Researcher: How does a nanobody grip a site that mixes greasy side chains with polar and charged ones, across a helix and neighboring strands? The target is a virion structural protein from unclassified Caudoviricetes.

Target sequence: MSWILATIVSTGAIGELPVVKEEEVSVSSIEVCRAIIDQHSSLYTRNNWNISYHRGDNSELHVINTNRTTKIIFVCKEKK

Starting nanobody: QVQLAESGGGLVQPGGSLRLSCSASGGIDNIYIMGWYRQAPGKQRELVASIYIDDSDFTNYADSVKGRFTISRDNVEKRVYLEMNNLKPEDTAVYYCNADVLVRQYWGQGTQVTVSS

In silico complex, binder last:
Amino acid sequence: MSWILATIVSTGAIGELPVVKEEEVSVSSIEVCRAIIDQHSSLYTRNNWNISYHRGDNSELHVINTNRTTKIIFVCKEKK
Amino acid sequence: QVQLAESGGGLVQPGGSLRLSCSASGGIDNIYIMGWYRQAPGKQRELVASIYIDDSDFTNYADSVKGRFTISRDNVEKRVYLEMNNLKPEDTAVYYCNADVLVRQYWGQGTQVTVSS
Repeated sequence: MSWILATIVSTGAIGELPVVKEEEVSVSSIEVCRAIIDQHSSLYTRNNWNISYHRGDNSELHVINTNRTTKIIFVCKEKK
Repeated sequence: QVQLAESGGGLVQPGGSLRLSCSASGGIDNIYIMGWYRQAPGKQRELVASIYIDDSDFTNYADSVKGRFTISRDNVEKRVYLEMNNLKPEDTAVYYCNADVLVRQYWGQGTQVTVSS
């Protein structure tokens, strides 16, 4: 049984269609995946990004930079 | 613009050791995370180990390598190492260095590690 950390990066100027790129990597467990998400939350907060958790189990994090040109979604998925 | 160069891969017998090195060049001041990933044929790229380049030096390891692999860094030259001990055939893969600068990730070209008798 394995887990996926998906990183979805959306970039674009306001009023333009965004460029969206997704990358997935395997991680060995949900605990490792959540630890990465938690550290990302700390890192992006310290760098003045706006952050929000989605899903109540800390398995999905959204970060948006201050000028709103980049949004990144980090999400843990179970690989079926 | 970050460029990553891996070295240290090779052929080793089970139980052996290797040390991988990755150097970063270019716009390296904004690197916040560096790490090692691996990909065996027919498999998805897998996190092996990562280290946060900040005050915490927090590390993550894949469960299958804990106790055998150690990630470390040299901040002066923006270099990370992966010390691999007690290598097993299951560790055979191309190992990729990764650097994260918040808005994007950079990948090296990879170095082959083969564990076979």

Modeller: The structures and binding effects here are inferred by computation, not observed. Numbering runs sequentially along each chain, without an antibody scheme. Initially, the binder's CDR loops meet the target around helix residue Leu43, while its framework pairs backbone to backbone with target Ser26. Each mutant derives from the template, the best design so far.

Researcher: What do D54E in CDR2 and D100F in CDR3 do?

Modeller: The modelled interface improves, and this becomes the template. Glu54 keeps the salt bridge to target Arg46 and adds packing against it. Asp100 only grazes target Tyr44, whereas Phe100 rests against target His40 and Phe74. A ring plausibly suits those aromatic neighbors better than a carboxylate, though either edit could supply the gain.

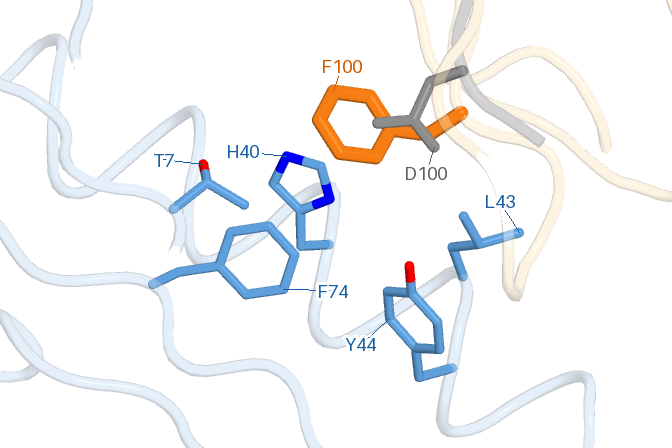
D100F near target His40 and Phe74, with the old side chain gray, the new one orange and target residues blue. Dashes in these pictures mark polar contacts in a single prediction; the text goes by what most predictions agree on, which may be fewer bonds.

Researcher: What about F58A in CDR2 with V103W in CDR3?

Modeller: The calculation disfavors it. Ala58 retains a backbone hydrogen bond to target Gln39 but loses the ring's packing on Asp38 and Gln39. Trp103 keeps target Trp49 and adds Thr70, apparently without compensating.

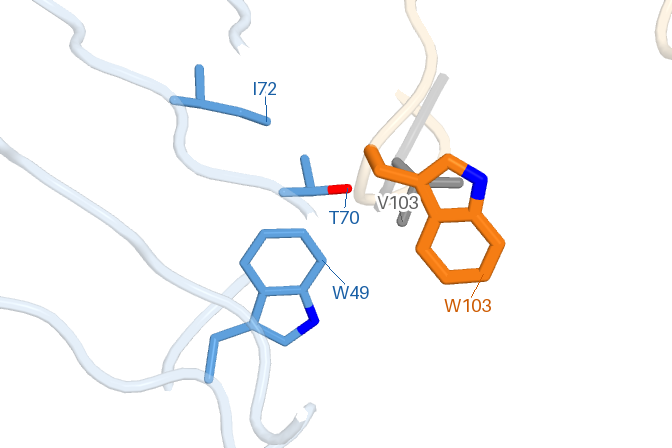
V103W beside target Trp49, Thr70 and Ile72.

Researcher: And F58Y with L102R in CDR3?

Modeller: The modelled interface deteriorates sharply, with no reliable placement of the binder. In the template, Leu102 lies against target Leu43, Tyr44 and Asn47. A charge may be unwelcome on that largely nonpolar patch, but Tyr58's added hydroxyl could also matter.

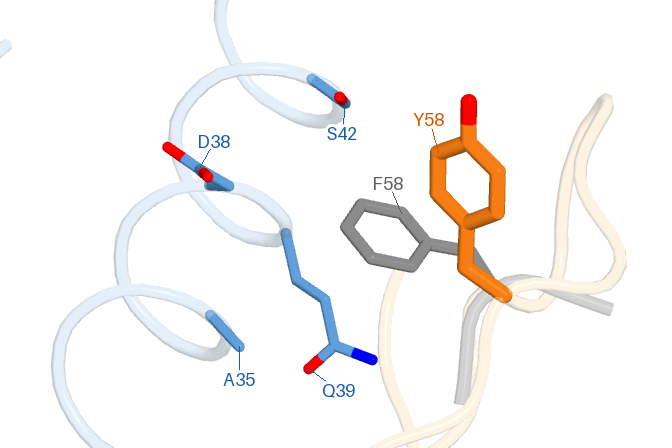
F58Y laid onto the template's pose, near target Asp38 and Gln39.

Researcher: How does Y32R in CDR1 fare with F100W?

Modeller: It is strongly disfavored, and the new contacts are too uncertain to read. Tyr32 only brushes target Leu43, so there is little packing to lose. Arginine's charge may be misplaced, or tryptophan may be too large beside target His40 and Phe74.

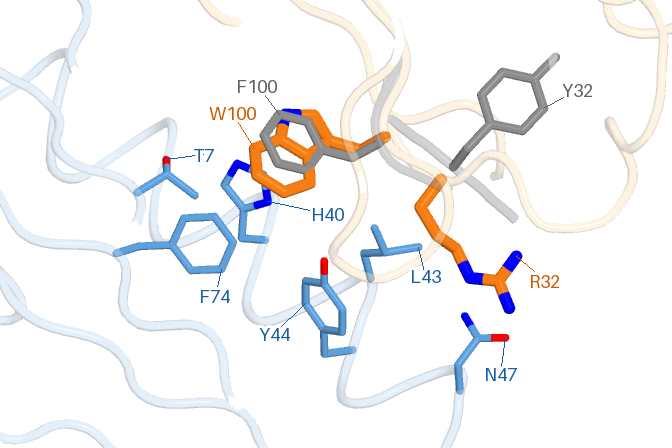
F100W and Y32R overlaid on the template's pose, near target His40, Leu43 and Phe74.

Researcher: Suppose CDR2 takes S50R and Y52Q.

Modeller: The modelled interface deteriorates greatly, leaving no dependable pose. Template Ser50 hydrogen-bonds to target Gln39, and Tyr52 covers target Gln39, Ser42 and Leu43. Arginine may crowd the helix, while glutamine gives up a broad aromatic face.

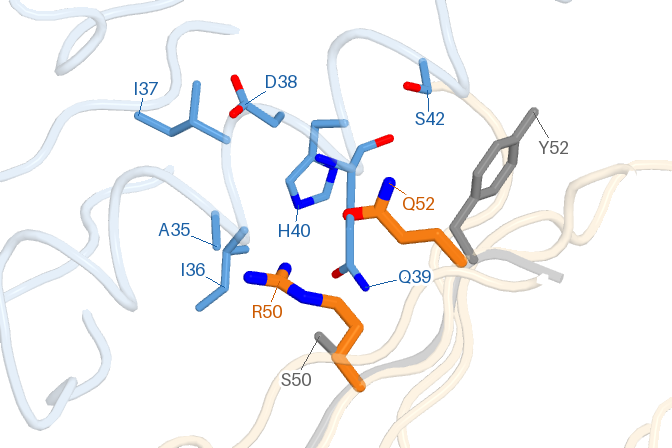
Y52Q and S50R superimposed on the template's pose, along target Ile36, Gln39 and Ser42.

Researcher: What happens with E54Q and L102H?

Modeller: The calculation heavily disfavors them and settles on no trustworthy arrangement. Gln54 lacks the charge that pairs with target Arg46, and histidine is more polar than the leucine lying against target Leu43 and Tyr44. Either could be costly.

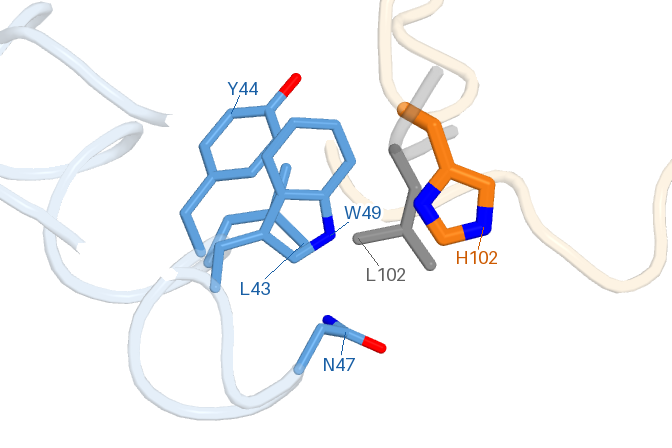
L102H among target Leu43, Tyr44, Asn47 and Trp49.

Researcher: And I33L in CDR1 with E54D?

Modeller: This mutant is strongly disfavored too, with its pose unresolved. Template Ile33 touches target Gln39, His40 and Leu43, and leucine branches differently. Aspartate shortens the reach toward target Arg46, yet it makes that salt bridge in the starting design, so the cause is unclear.

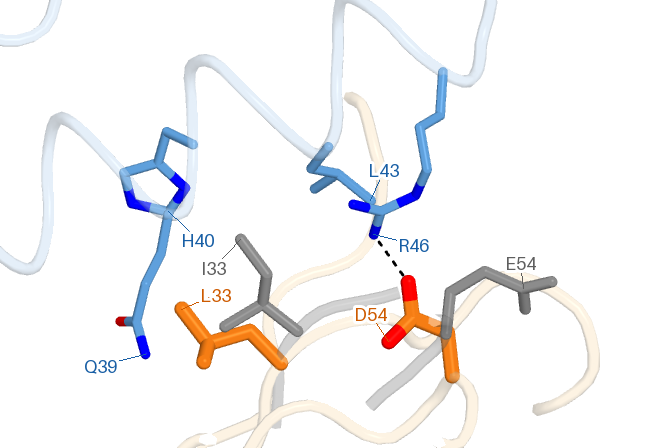
I33L and E54D with target Gln39, His40, Leu43 and Arg46.

Researcher: What does R104D in CDR3 do alone?

Modeller: The modelled interface improves, and the edit is carried forward. Neither residue holds a steady target contact here, so contacts don't explain the gain. Reversing the charge might suit target Lys21 at longer range.

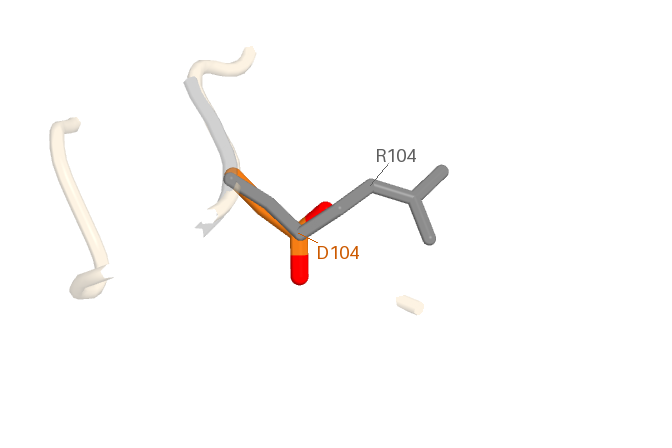
R104D, with no target residue close enough to draw.

Researcher: How about Y52F with Q105F in CDR3?

Modeller: The pair is favored and joins the template. Gln105's hydrogen bond to target Glu23 gives way to Phe105 packing across target Thr7, Val9, Lys21 and Glu23, with a backbone hydrogen bond to Lys21. Even charged residues offer carbon stems for a ring to lie on. Phe52 loses tyrosine's hydrogen bond to the backbone of target Ser42, keeps its packing and reaches target Arg46. The two contributions can't be separated.

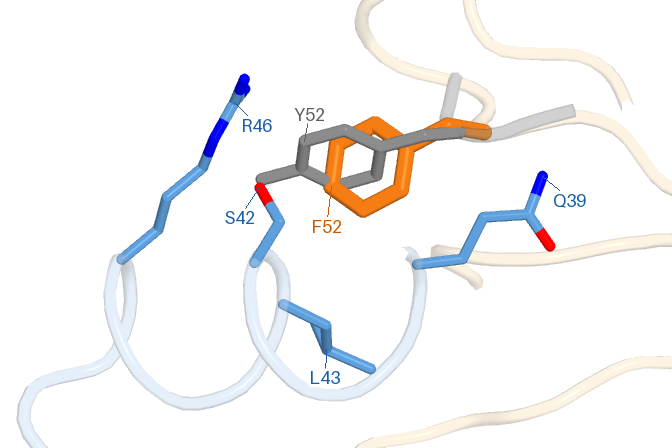
Y52F beside target Ser42, Leu43 and Arg46.

Researcher: What follows from F100D, V103I and F105Q?

Modeller: The modelled interface deteriorates. Asp100 trades packing on target Thr7, His40 and Phe74 for a hydrogen bond to His40, and Gln105 scarcely reaches target Glu23. A salt bridge that the template now makes between Asp104 and target Lys21 also disappears. Ile103 preserves valine's contacts, so the missing rings seem the likelier cause.

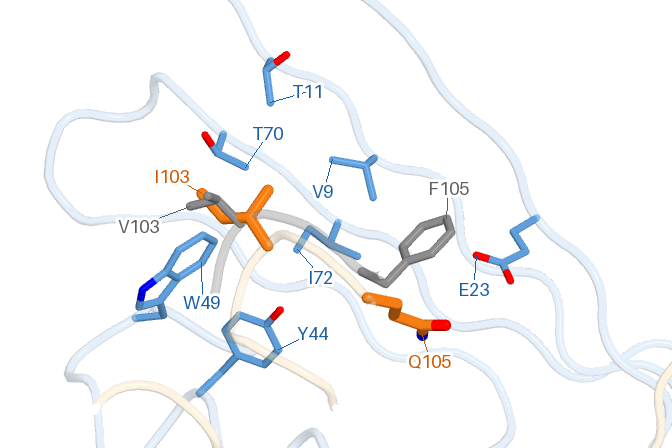
V103I and F105Q near target Val9, Glu23, Trp49 and Thr70.

Researcher: And T59D in CDR2, with F100Y and F105L?

Modeller: They are strongly disfavored, and no credible pose emerges. Thr59 has only glancing contact with target Gln39, but an acid there might repel target Asp38. Tyr100 adds a hydroxyl that may lack a partner, and Leu105 offers the strands no flat face.

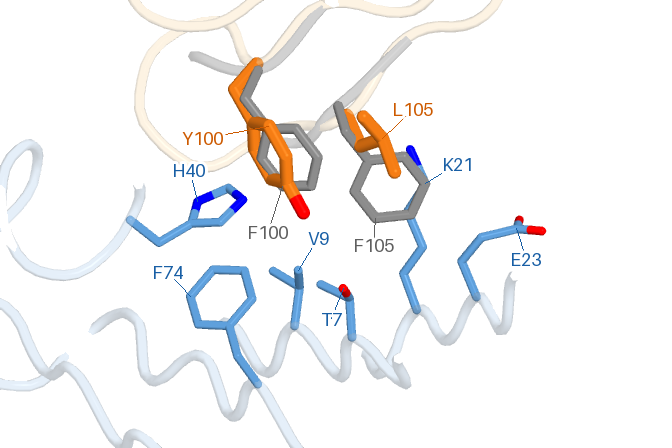
F100Y and F105L laid onto the template's pose, near target Val9, Lys21, His40 and Phe74.

Researcher: What of V103N with F105E?

Modeller: The modelled interface deteriorates severely, and the binder's position becomes uncertain. Both edits replace hydrophobic packing with polar groups. Asn103 would face target Trp49 and Thr70, while Glu105 might be repelled by target Glu23.

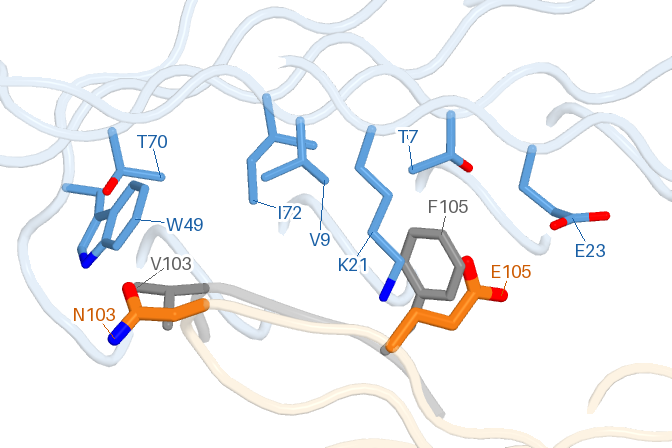
V103N and F105E overlaid on the template's pose, near target Glu23, Trp49 and Thr70.

Researcher: How do S50M, F58I and F105W compare?

Modeller: The modelled interface is about as good, so the template stays. Met50 exchanges a hydrogen bond to target Gln39 for packing on Ile36. Ile58 keeps only the packing on target Gln39, and Trp105 covers much the same strand surface, swapping target Thr7 for Glu22. Gains and losses may cancel.

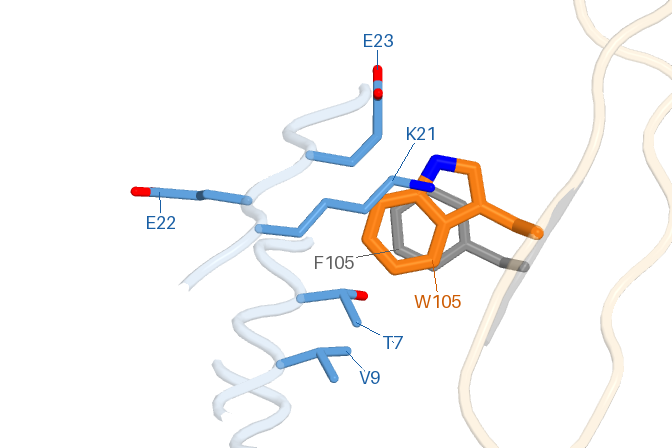
F105W beside target Val9, Lys21, Glu22 and Glu23.

Researcher: What about D55G in CDR2?

Modeller: The calculation disfavors it. Asp55 has no lasting target contact and Gly55 merely skims target Arg46, so local contacts explain little. Glycine may loosen the loop or remove a distant attraction to that arginine.

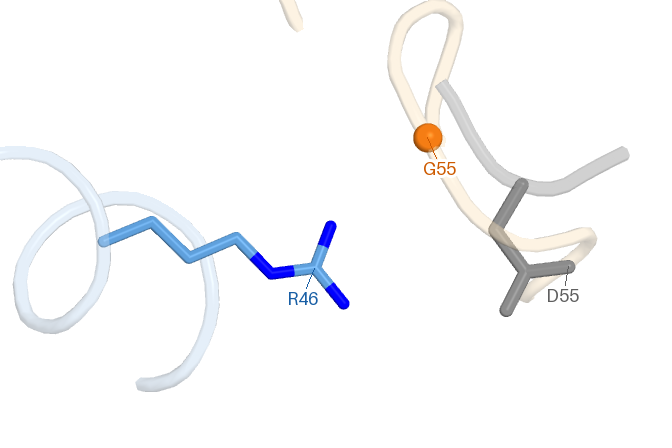
D55G near target Arg46.

Researcher: And L102V with F105H?

Modeller: The modelled interface deteriorates steeply, with no clear pose to inspect. Valine has less reach toward target Leu43 and Tyr44 and branches nearer the backbone, while histidine brings polarity beside target Val9. Neither can be singled out.

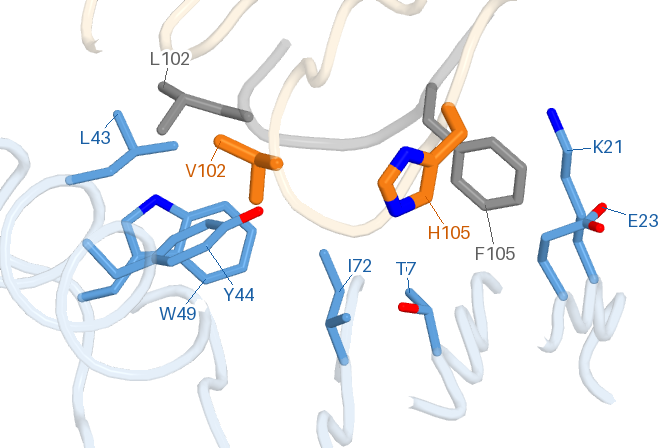
L102V and F105H superimposed on the template's pose, near target Lys21, Glu23, Leu43 and Tyr44.

Researcher: What does L102P do by itself?

Modeller: It is strongly disfavored. Pro102 keeps the backbone hydrogen bond to target Tyr44 but loses leucine's packing on Leu43, Tyr44 and Asn47. Binder Ile33 also loses target Gln39 and His40, suggesting that the disturbance spreads to CDR1.

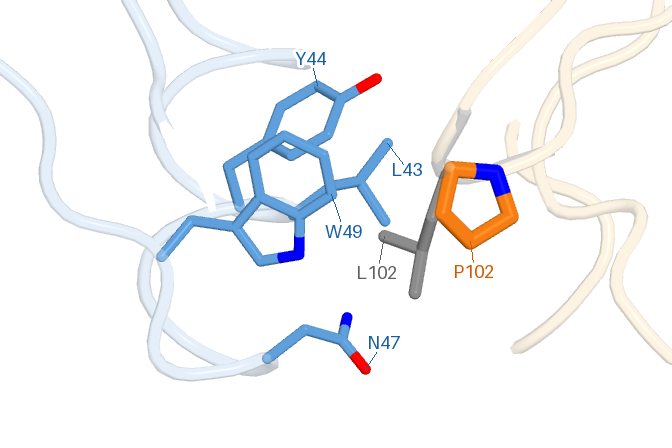
L102P beside target Leu43, Tyr44 and Asn47.

Researcher: How does I33L fare with V101F in CDR3?

Modeller: The calculation has no real preference, and the template is retained. Leu33 holds target Gln39 and His40 but lets go of Leu43. Val101 hardly meets target Tyr44, and Phe101 finds no steady partner, so its bulk seems to add nothing at the interface.

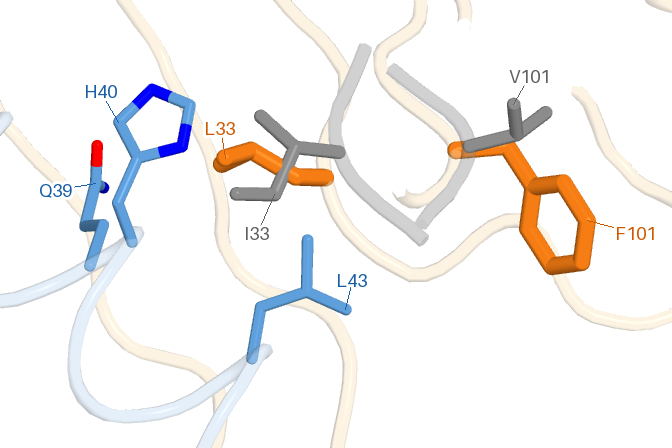
I33L and V101F with target Gln39, His40 and Leu43.

Researcher: And I33L, F58I and L102P together?

Modeller: The modelled interface improves, making this the template. Leu33 and Ile58 only skim the target helix, where their predecessors pack. Pro102 retains packing on target Leu43 and the backbone bond to Tyr44. Meanwhile, unedited binder Tyr32 gains packing on target His40 and hydrogen bonds to His40 and Tyr44. Since proline alone is costly, the edits probably let the loops settle differently together.

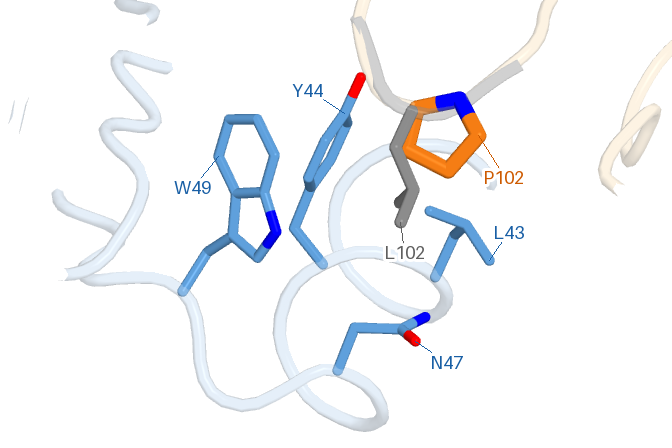
L102P among target Leu43, Tyr44, Asn47 and Trp49.

Researcher: What does F52H do?

Modeller: It is disfavored by the calculation. Phe52 lies against target Gln39 and Leu43, whereas His52 keeps only Gln39. The smaller, more polar ring appears to be a poorer partner for leucine.

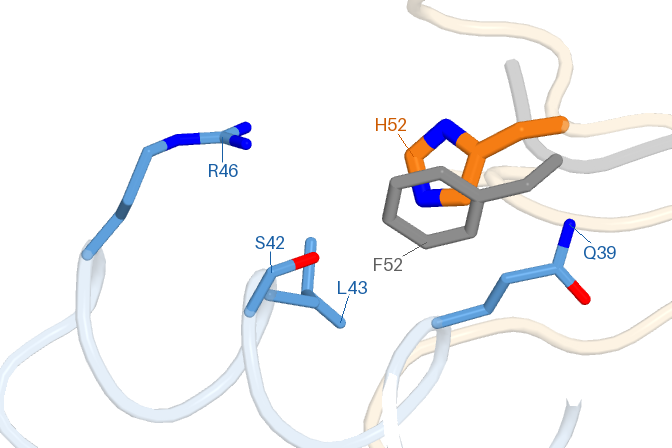
F52H near target Gln39 and Leu43.

Researcher: Which design is best overall?

Modeller: The one carrying I33L, Y52F, D54E, F58I, D100F, L102P, R104D and Q105F. The calculation strongly favors it over the start and predicts its interface with confidence.

Final sequence: QVQLAESGGGLVQPGGSLRLSCSASGGIDNIYLMGWYRQAPGKQRELVASIFIEDSDITNYADSVKGRFTISRDNVEKRVYLEMNNLKPEDTAVYYCNAFVPVDFYWGQGTQVTVSS

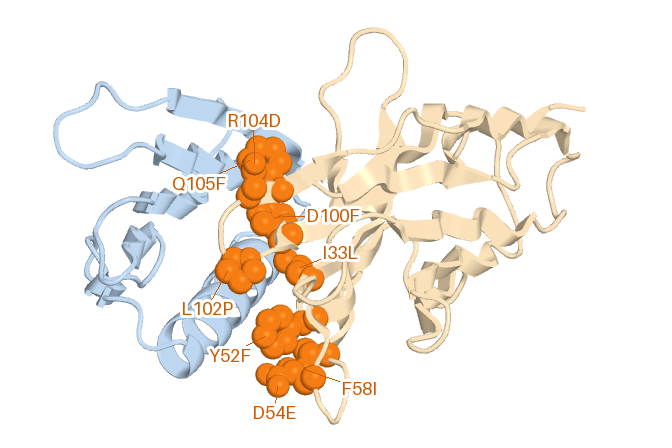
The whole final complex, with the target pale blue, the binder pale orange and side chains that differ from the start as orange spheres.

Researcher: What does this target want from a binder?

Modeller: The predictions favor hydrophobic packing flanked by acids. Binder Phe100 meets target Thr7 and His40, Phe52 covers target Gln39 and Leu43, and a large aromatic at 105 spans the target strands around Val9 and Lys21. Binder Val103 supplies a nonpolar contact with target Trp49 and Thr70. Binder Glu54 and Asp104 pair with target Arg46 and Lys21, respectively, while the framework keeps its backbone pairing with target Ser26.

At binder position 102 they favor leucine, or proline when accompanied by Leu33 and Ile58, a combination in which Tyr32 hydrogen-bonds to target His40 and Tyr44. They disfavor that proline alone, glycine at 55, and mutants with charged or strongly polar replacements at 52, 100, 102, 103 or 105, although most of those replacements come with other edits, leaving their individual costs uncertain.